Nanobody replacements against an Actinomycetes MarR family regulator

An arginine projecting from a helix, with a proline one turn away and an acidic loop nearby, was the most distinctive residue of this site on a DNA-binding MarR family transcriptional regulator from Actinomycetes. All structures and binding outcomes described here were computed, not measured.

Target sequence: MISAADLPAPGIVDPGADPATEAWQRIRAIAHNPAAMAAFHRLVHDTGLPLAALRALLVLPVDEAIPMRDLARRLRCDTSYVTSLVDTLEKHGLASRQAHATDRRIKVIVLTPTGRRMARRAQIADNTPPEVFAQLTAREVTALRDLLRKIGAETA

Starting nanobody: QWQLVESGGGLVQAGGSLRLSCTASGFTVSGYSMGWYRQTAGNEREWVAFIFKNGLPLYADSVKGRFTISRDNAKNTVYLQMNSLKPEDTAVYYCAADDDDSVDSDGFIKTYWGQGTPVTVSS

Co-folded model of the target and the binder:
């Protein structure tokens, strides 16, 4: 008979796993730790903008118009959600709906100058490494980057 | 050195028109997104009209249909044609250029400003 004391504790990281399994578990733990989003959450707090609005700014082009359906595709959501999100961006002065220059039936979204500045702040916050990276020396950070480049198909 | 020189401001009666000009030196206006902002006493500057690198214009709701931004690349100049002026349009108007390819030490888009040109619309 197996008692409750014999069951393994639910764990995210198993140091007894083979090295590849443990490395994956630790990468996942870092990425899913709320601290990984600390800079982005500070931006949410400082601006009072909804999290969804700031995330939308990450996918909007800063110097061109985008059709509403293309924004829905980039966010992987339906058009009714995109409409609500764009209403929020307009309310905060970050984006504007426009008719397409040559076909007034097409609705496009552009960032306002205020929205362009906020999009850049959001990009900086999104690219801020979690505080745990400060535990590594500069040489160790470079080595980690190089290892991730070796296995990362998306940017290699 | 990047410079923006504004002209065309002044006093005008409500319903009248003015054309503001912004001539750039040190860079080519067609390579950058540019715009006009305005500021009233005690308030932050607010954008009024903007023209993207690709020539797409954008207007604030308060001026849409009355103001037109345009660019003359041969003269390296951006214009703001202001028609049907209202007393609420009274402000100092600033030309600005965004260098989207450059950021300051804090990571913000570098923006270059003109000196400002006052516009007064009397009733």
């Amino acid at each position: 008979m197996i008692s409750a004391a014999d069951l393994p504790a639910p764990g995210i990281v198993d140091p007894g796993a083979d090295p590849a399994t443990e490395a994956w578990q630790r990468i996942r733990a870092i990425a899913h730790n709320p601290a990984a989003m600390a800079a982005f959450h500070r931006l949410v707090h400082d601006t009072g903008l909804p999290l969804a609005a700031l995330r939308a700014l990450l996918v909007l082009p800063v110097d061109e118009a985008i059709p509403m359906r293309d924004l829905a595709r980039r966010l992987r959501c339906d058009t009714s959600y995109v409409t609500s999100l764009v209403d929020t961006l307009e309310k905060h002065g970050l984006a504007s709906r426009q008719a397409h220059a040559t076909d007034r039936r097409i609705k496009v979204i552009v960032l306002t100058p205020t929205g362009r500045r906020m999009a850049r702040r959001a990009q900086i916050a999104d690219n801020t490494p979690p505080e745990v990276f400060a535990q590594l020396t500069a040489r160790e950070v470079t080595a980690l980057r190089d290892l991730l480049r070796k296995i990362g198909a998306e940017t290699a | 050195q990047w410079q923006l020189v504004e002209s065309g401001g002044g006093l005008v009666q409500a319903g009248g028109s003015l054309r503001l000009s912004c001539t750039a030196s040190g860079f080519t206006v067609s390579g950058y997104s540019m715009g006009w902002y305005r500021q009233t006493a005690g308030n932050e500057r607010e954008w009024v009209a903007f023209i993207f690198k690709n020539g797409l214009p954008l207007y604030a709701d308060s001026v849409k249909g009355r103001f037109t931004i345009s660019r003359d690349n041969a003269k390296n100049t951006v214009y703001l044609q202001m028609n049907s002026l209202k007393p609420e349009d009274t402000a100092v108007y600033y030309c600005a250029a965004d260098d989207d390819d450059s950021v300051d030490s804090d990571g913000f888009i570098k923006t270059y400003w003109g000196q400002g040109t006052p516009v007064t619309v009397s009733s």

Residues were numbered sequentially along each chain, without an antibody scheme. That arginine, target R116, initially formed salt bridges with binder D98 and D100 in CDR3. Binder CDR2 lay against target D63, Q98, V110, P113 and R116, while binder F108 and I109 rested on target R121 and R120, respectively. Each design was made from the running best, beginning with this nanobody.

The first design combined F50E, L58Y and D100E, and it underperformed the start in silico by a wide margin. Binder F50 had covered target P113 and R116, and L58 had lain on the target's strand residues Q98 and V110. The variant could not be placed reliably. Putting a carboxylate against the proline may have been costly, but the replacements were not tested separately.

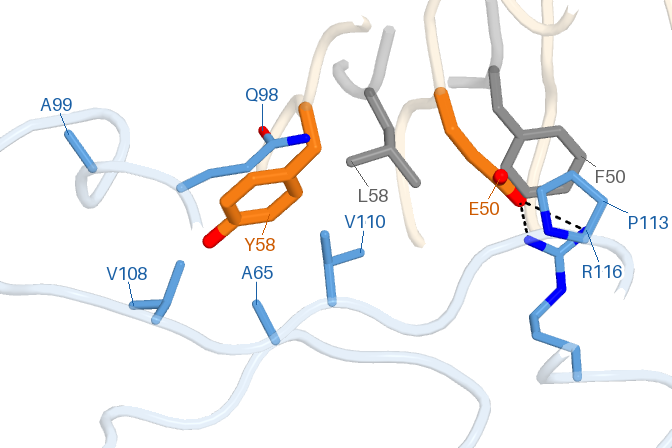
L58Y and F50E near target Q98, V110, P113 and R116, with old side chains gray, new ones orange and target residues blue. These views use one predicted model apiece and draw its polar contacts as dashes; the text goes by what most predictions agree on, which may be fewer bonds.

S33F, in CDR1, made the modelled interaction stronger. The serine had only grazed target D63 and R116, whereas the phenylalanine settled against P113 and R116. Binder F50 gave up its contact with R116, and D100 gained a salt bridge to target R120. The ring probably filled space that serine left open, since both a proline ring and an arginine side chain pair well with an aromatic face. This became the running best.

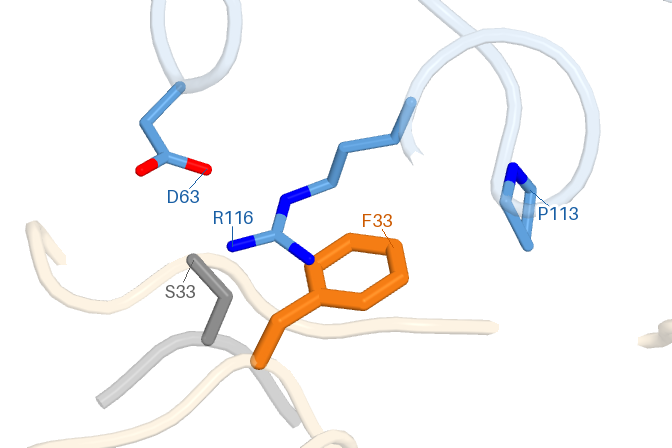
S33F beside target D63, P113 and R116.

With T111D in CDR3, the modelled interaction got weaker. The threonine's hydrogen bond to target R117 became a salt bridge, but binder D98 lost its own bridge to that arginine, and binder L56 came off target V110. The new acid may simply have competed for a partner already in use. It was not kept.

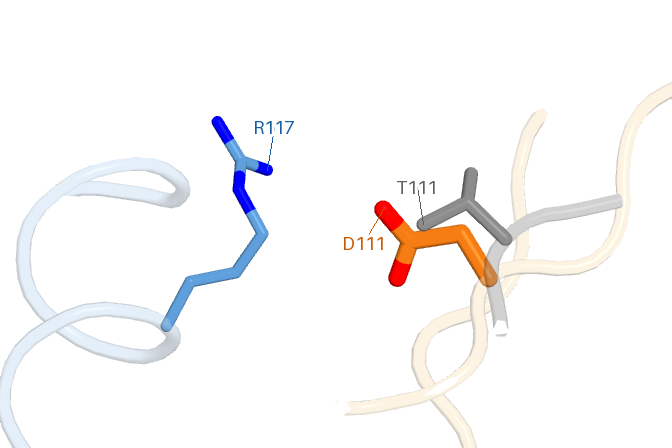
T111D next to target R117.

G107W, also in CDR3, underperformed the running best in silico. The glycine had skimmed target R117, R120, R121 and I124 along the helix. Tryptophan made definite contact with I124, while binder L56 again left target V110. The added bulk or the loss of glycine's flexibility might have outweighed the hydrophobic gain, though the contacts gave no clear explanation.

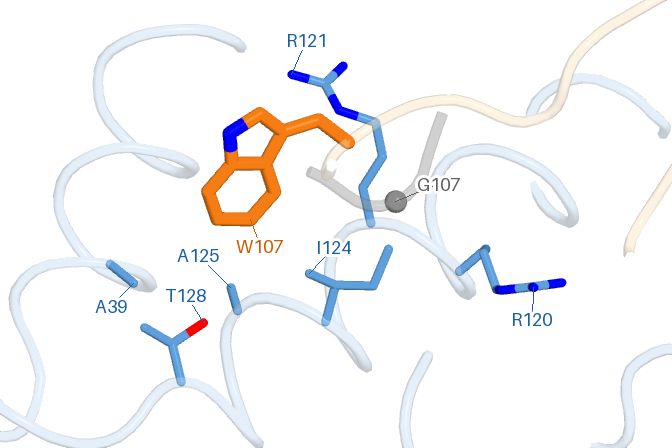
G107W with target R120, R121 and I124.

Together, P57S, D100A and T111E weakened the modelled interaction. Binder position 57 had no lasting contact in either form. A100 still touched target R116 and made a backbone hydrogen bond to R120, but lacked the aspartate's salt bridges to both, and binder D101 took over the one to R120. E111 paired with target R117 as binder D98 lost it, echoing T111D, and binder F33 slipped off target P113. The charge pairs seemed to have been reshuffled to no advantage.

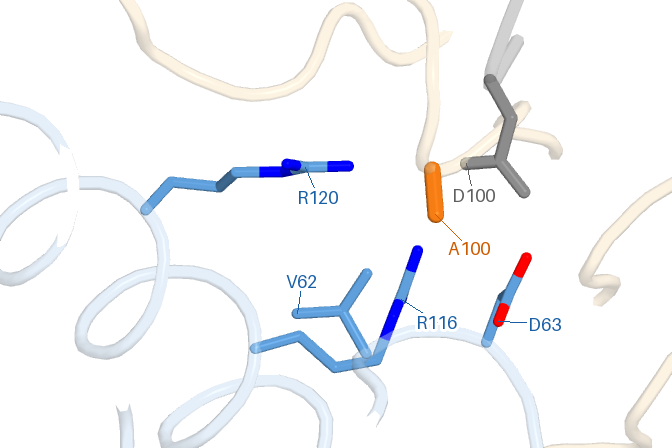
D100A near target D63, R116 and R120, with the old binder superimposed on the new pose.

A design carrying F33D, V103L and F108Y greatly underperformed in silico and yielded no trustworthy structure of the complex. In the running best, these positions had rested on target P113 and R116, on I124, and on R121, respectively. Given the earlier gain from S33F, losing that ring was a plausible cause, even with an acid placed near an arginine.

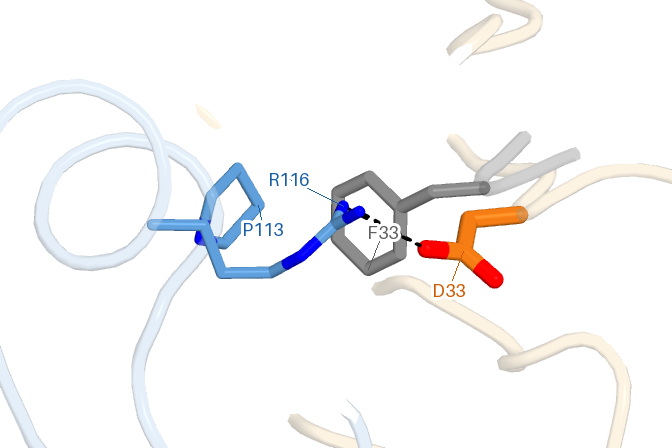
F33D alongside target P113 and R116.

The modelled interaction also became far weaker with F33T, L58V and F108Y. No dependable binding geometry emerged. Short, branched side chains would be expected to reach less well from binder position 33 to target P113 and R116, and from 58 to target Q98. However, F108Y appeared in both this design and the previous one, so it could have contributed too.

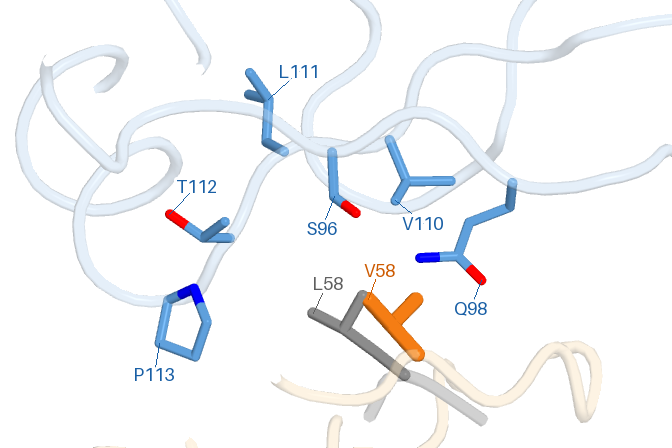
L58V among target Q98, V110 and T112.

L58Y, D101G and S105F together outperformed the running best in silico. Where leucine had contacted only target Q98, the CDR2 tyrosine spread over A65, Q98, H100, A101, V108 and V110 and hydrogen-bonded to the A101 backbone. Binder Y37, F50 and F52 gained contacts with target P113, V110 and E64, respectively, although L56 lost V110. Binder position 101 stayed out of steady contact, and 105 still only brushed target I124. Tyrosine, with a broad ring and a polar tip suited to this strand-and-loop surface, was the likeliest contributor, but it was not isolated and had not rescued the first design. All three replacements were carried forward with S33F.

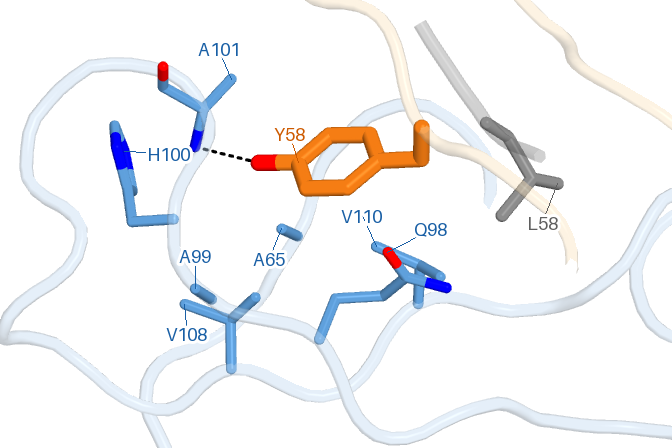
L58Y with target A65, Q98, H100, A101, V108 and V110.

Introducing F33I, D100E and D106E left the modelled interaction weaker. Binder I33 held target R116 but lost P113. The longer E100 no longer formed a salt bridge with R116 and remained near the like-charged target D63, though it made a backbone hydrogen bond to R120. Position 106 stayed at the fringe of target R121, and binder D98 lost its bridge to R117. Keeping hydrophobicity and charge was apparently insufficient when shape and reach changed.

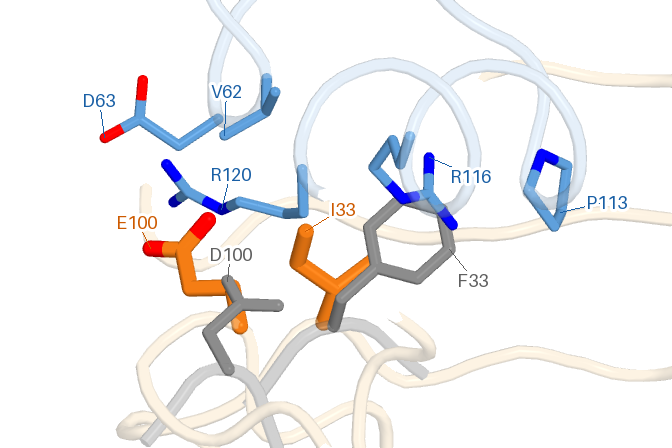
D100E and F33I around target D63, P113, R116 and R120.

The design with F52R, L56R and Y58L underperformed heavily in silico, and its placement on the target was uncertain. It removed the F52 ring from target D63, E64 and V110, changed the residue lying on A101, and gave up the tyrosine's broad footprint. Any attraction between the new arginines and the target's acidic loop evidently failed to compensate.

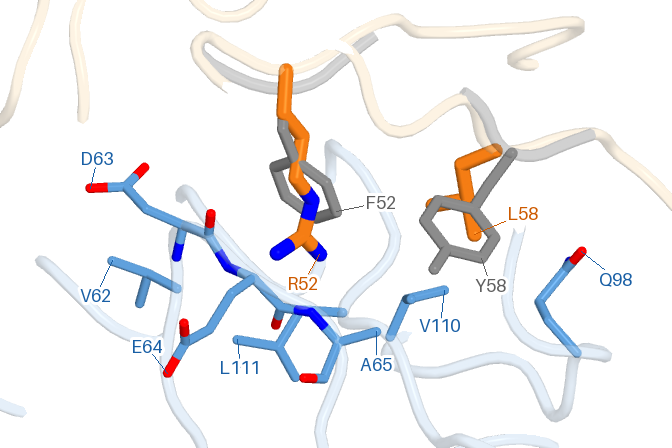
Y58L and F52R near target D63, E64, Q98 and V110, with the variant superimposed on the earlier design's pose.

F52H, P57W and Y59T, all in CDR2, made the modelled interaction much weaker. Histidine retained target D63 but lost E64 and V110. W57 found no stable partner, and T59 preserved the backbone hydrogen bond to target Q98. Binder L56 also left target A101, and Y58 left A65 and H100, suggesting that the smaller ring or the missing proline had unsettled the wider loop.

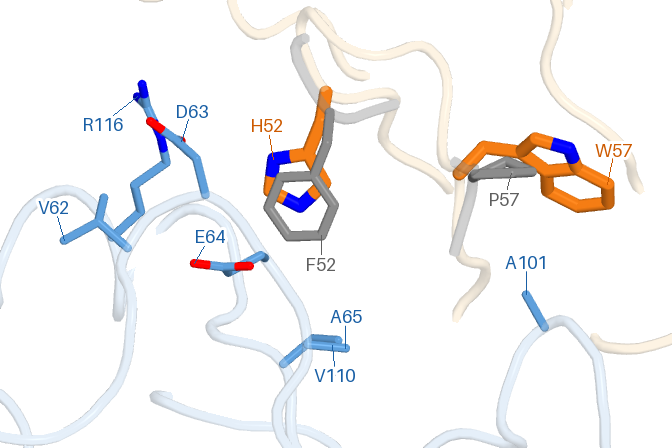
F52H and P57W with target D63, E64, A101 and V110.

Combining F33I, Y58F and G107K gave a design that underperformed in silico. I33 again missed target P113. Lacking the hydroxyl, F58 kept target A65, Q98 and V110 but lost H100, V108 and A101, including the hydrogen bond. K107 added a backbone hydrogen bond to target R120, while bringing positive charge toward an arginine-rich helix. Any of these could have mattered.

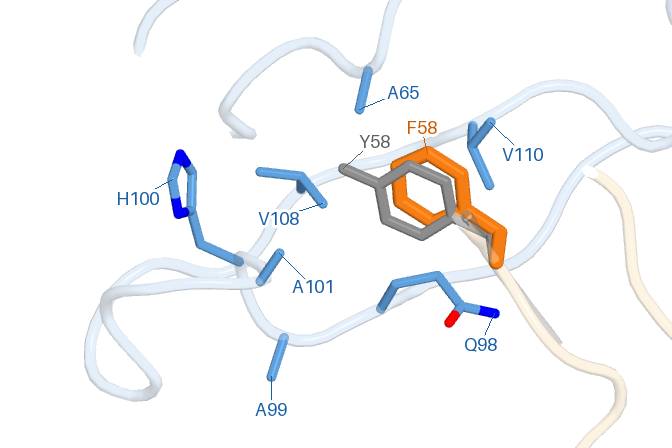
Y58F beside target A65, Q98, H100, A101 and V110.

F108E alone left the modelled interaction about as strong as before. Glutamate still lay along target R121 and added a salt bridge to it. Meanwhile, binder Y37 and T111 lost hydrogen bonds to target R117, and V103 came away from I124. Gains and losses appeared to cancel, and the running best was unchanged.

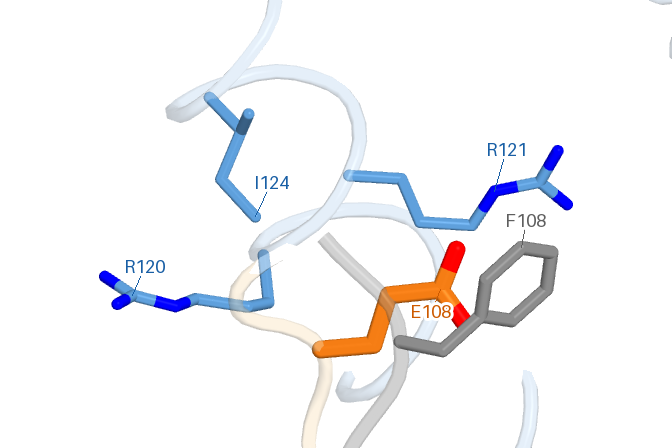
F108E near target R120, R121 and I124.

With Y59Q, G107Q and F108E, the modelled interaction got stronger. Binder Q59 kept the backbone hydrogen bond to target Q98, Q107 made one to R120, and E108 rested on R121, this time without a salt bridge. Binder I109 extended onto target R116, while Y37 and D98 lost their bonds to R117 and V103 left I124. Because F108E alone had been neutral, the gain probably involved one or both glutamines, perhaps in concert with it. K107 had made the same backbone bond in an underperforming design, so that bond guaranteed nothing. This design became the running best.

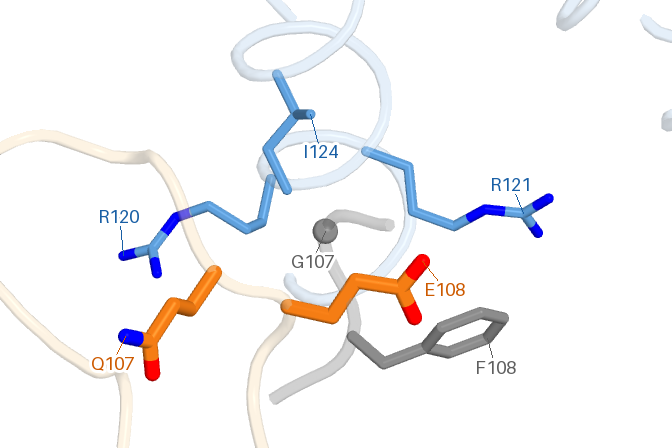
G107Q and F108E by target R120, R121 and I124, with the old binder superimposed on the new pose.

The single replacement D98Y underperformed severely in silico. The aspartate had formed a salt bridge with target R116, and the variant had no reliable bound arrangement. Lost charge pairing, crowding by the large ring, or both could have been responsible.

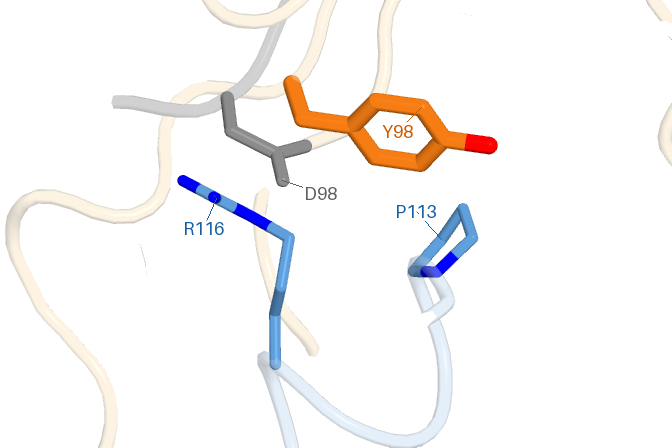
D98Y next to target P113 and R116.

F52W, D106G and I109V produced a much weaker modelled interaction. Tryptophan kept the phenylalanine's contacts and added target A65, but binder Y58 lost A65 and H100, and K53 lost its salt bridge to target D63. The shorter V109 no longer reached target R116, and position 106 remained peripheral. Although binder D98 regained target R117, the larger ring may have won its extra contact by displacing useful neighbours.

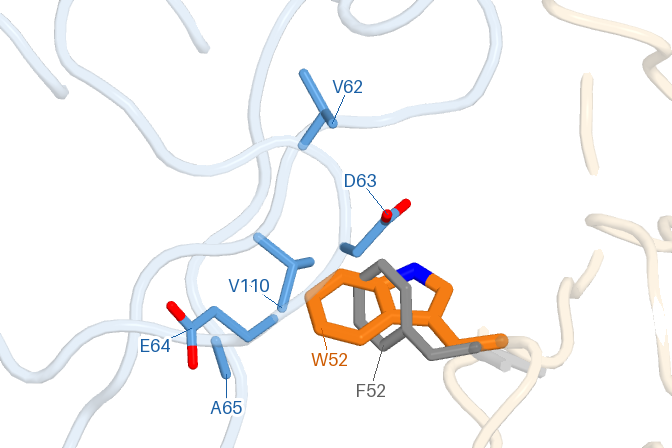
F52W among target D63, E64, A65 and V110.

The best design overall carried S33F, L58Y, Y59Q, D101G, S105F, G107Q and F108E. It far outperformed the start in silico, and its interface was predicted with confidence.

Final nanobody: QWQLVESGGGLVQAGGSLRLSCTASGFTVSGYFMGWYRQTAGNEREWVAFIFKNGLPYQADSVKGRFTISRDNAKNTVYLQMNSLKPEDTAVYYCAADDDGSVDFDQEIKTYWGQGTPVTVSS

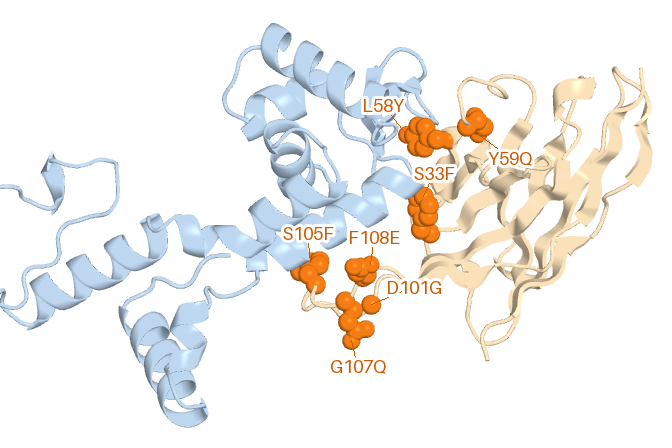
The whole final complex, with the target pale blue, the binder pale orange and side chains that differ from the start as orange spheres.

The predictions favored aromatic cover for target P113, supplied by binder F33, Y37, W47 and F50, with F33 the only gain shown by a lone replacement. In CDR2 they favored tyrosine at 58, reaching the target A101 backbone, and phenylalanine at 52, with K53 paired to target D63. In CDR3 they favored short acids at 98 and 100 for target R116 and isoleucine at 109 along the helix arginines. Binder F105 and Q107 met target R120 in the final model, and position 108 accepted either phenylalanine or glutamate. Most of these preferences rested on grouped replacements. The clearest things to avoid were tyrosine at 98, tryptophan at 107 and an acid at 111. Designs that removed the ring at 33, replaced F52 or D100, or gave up Y58 also consistently had weaker predicted binding.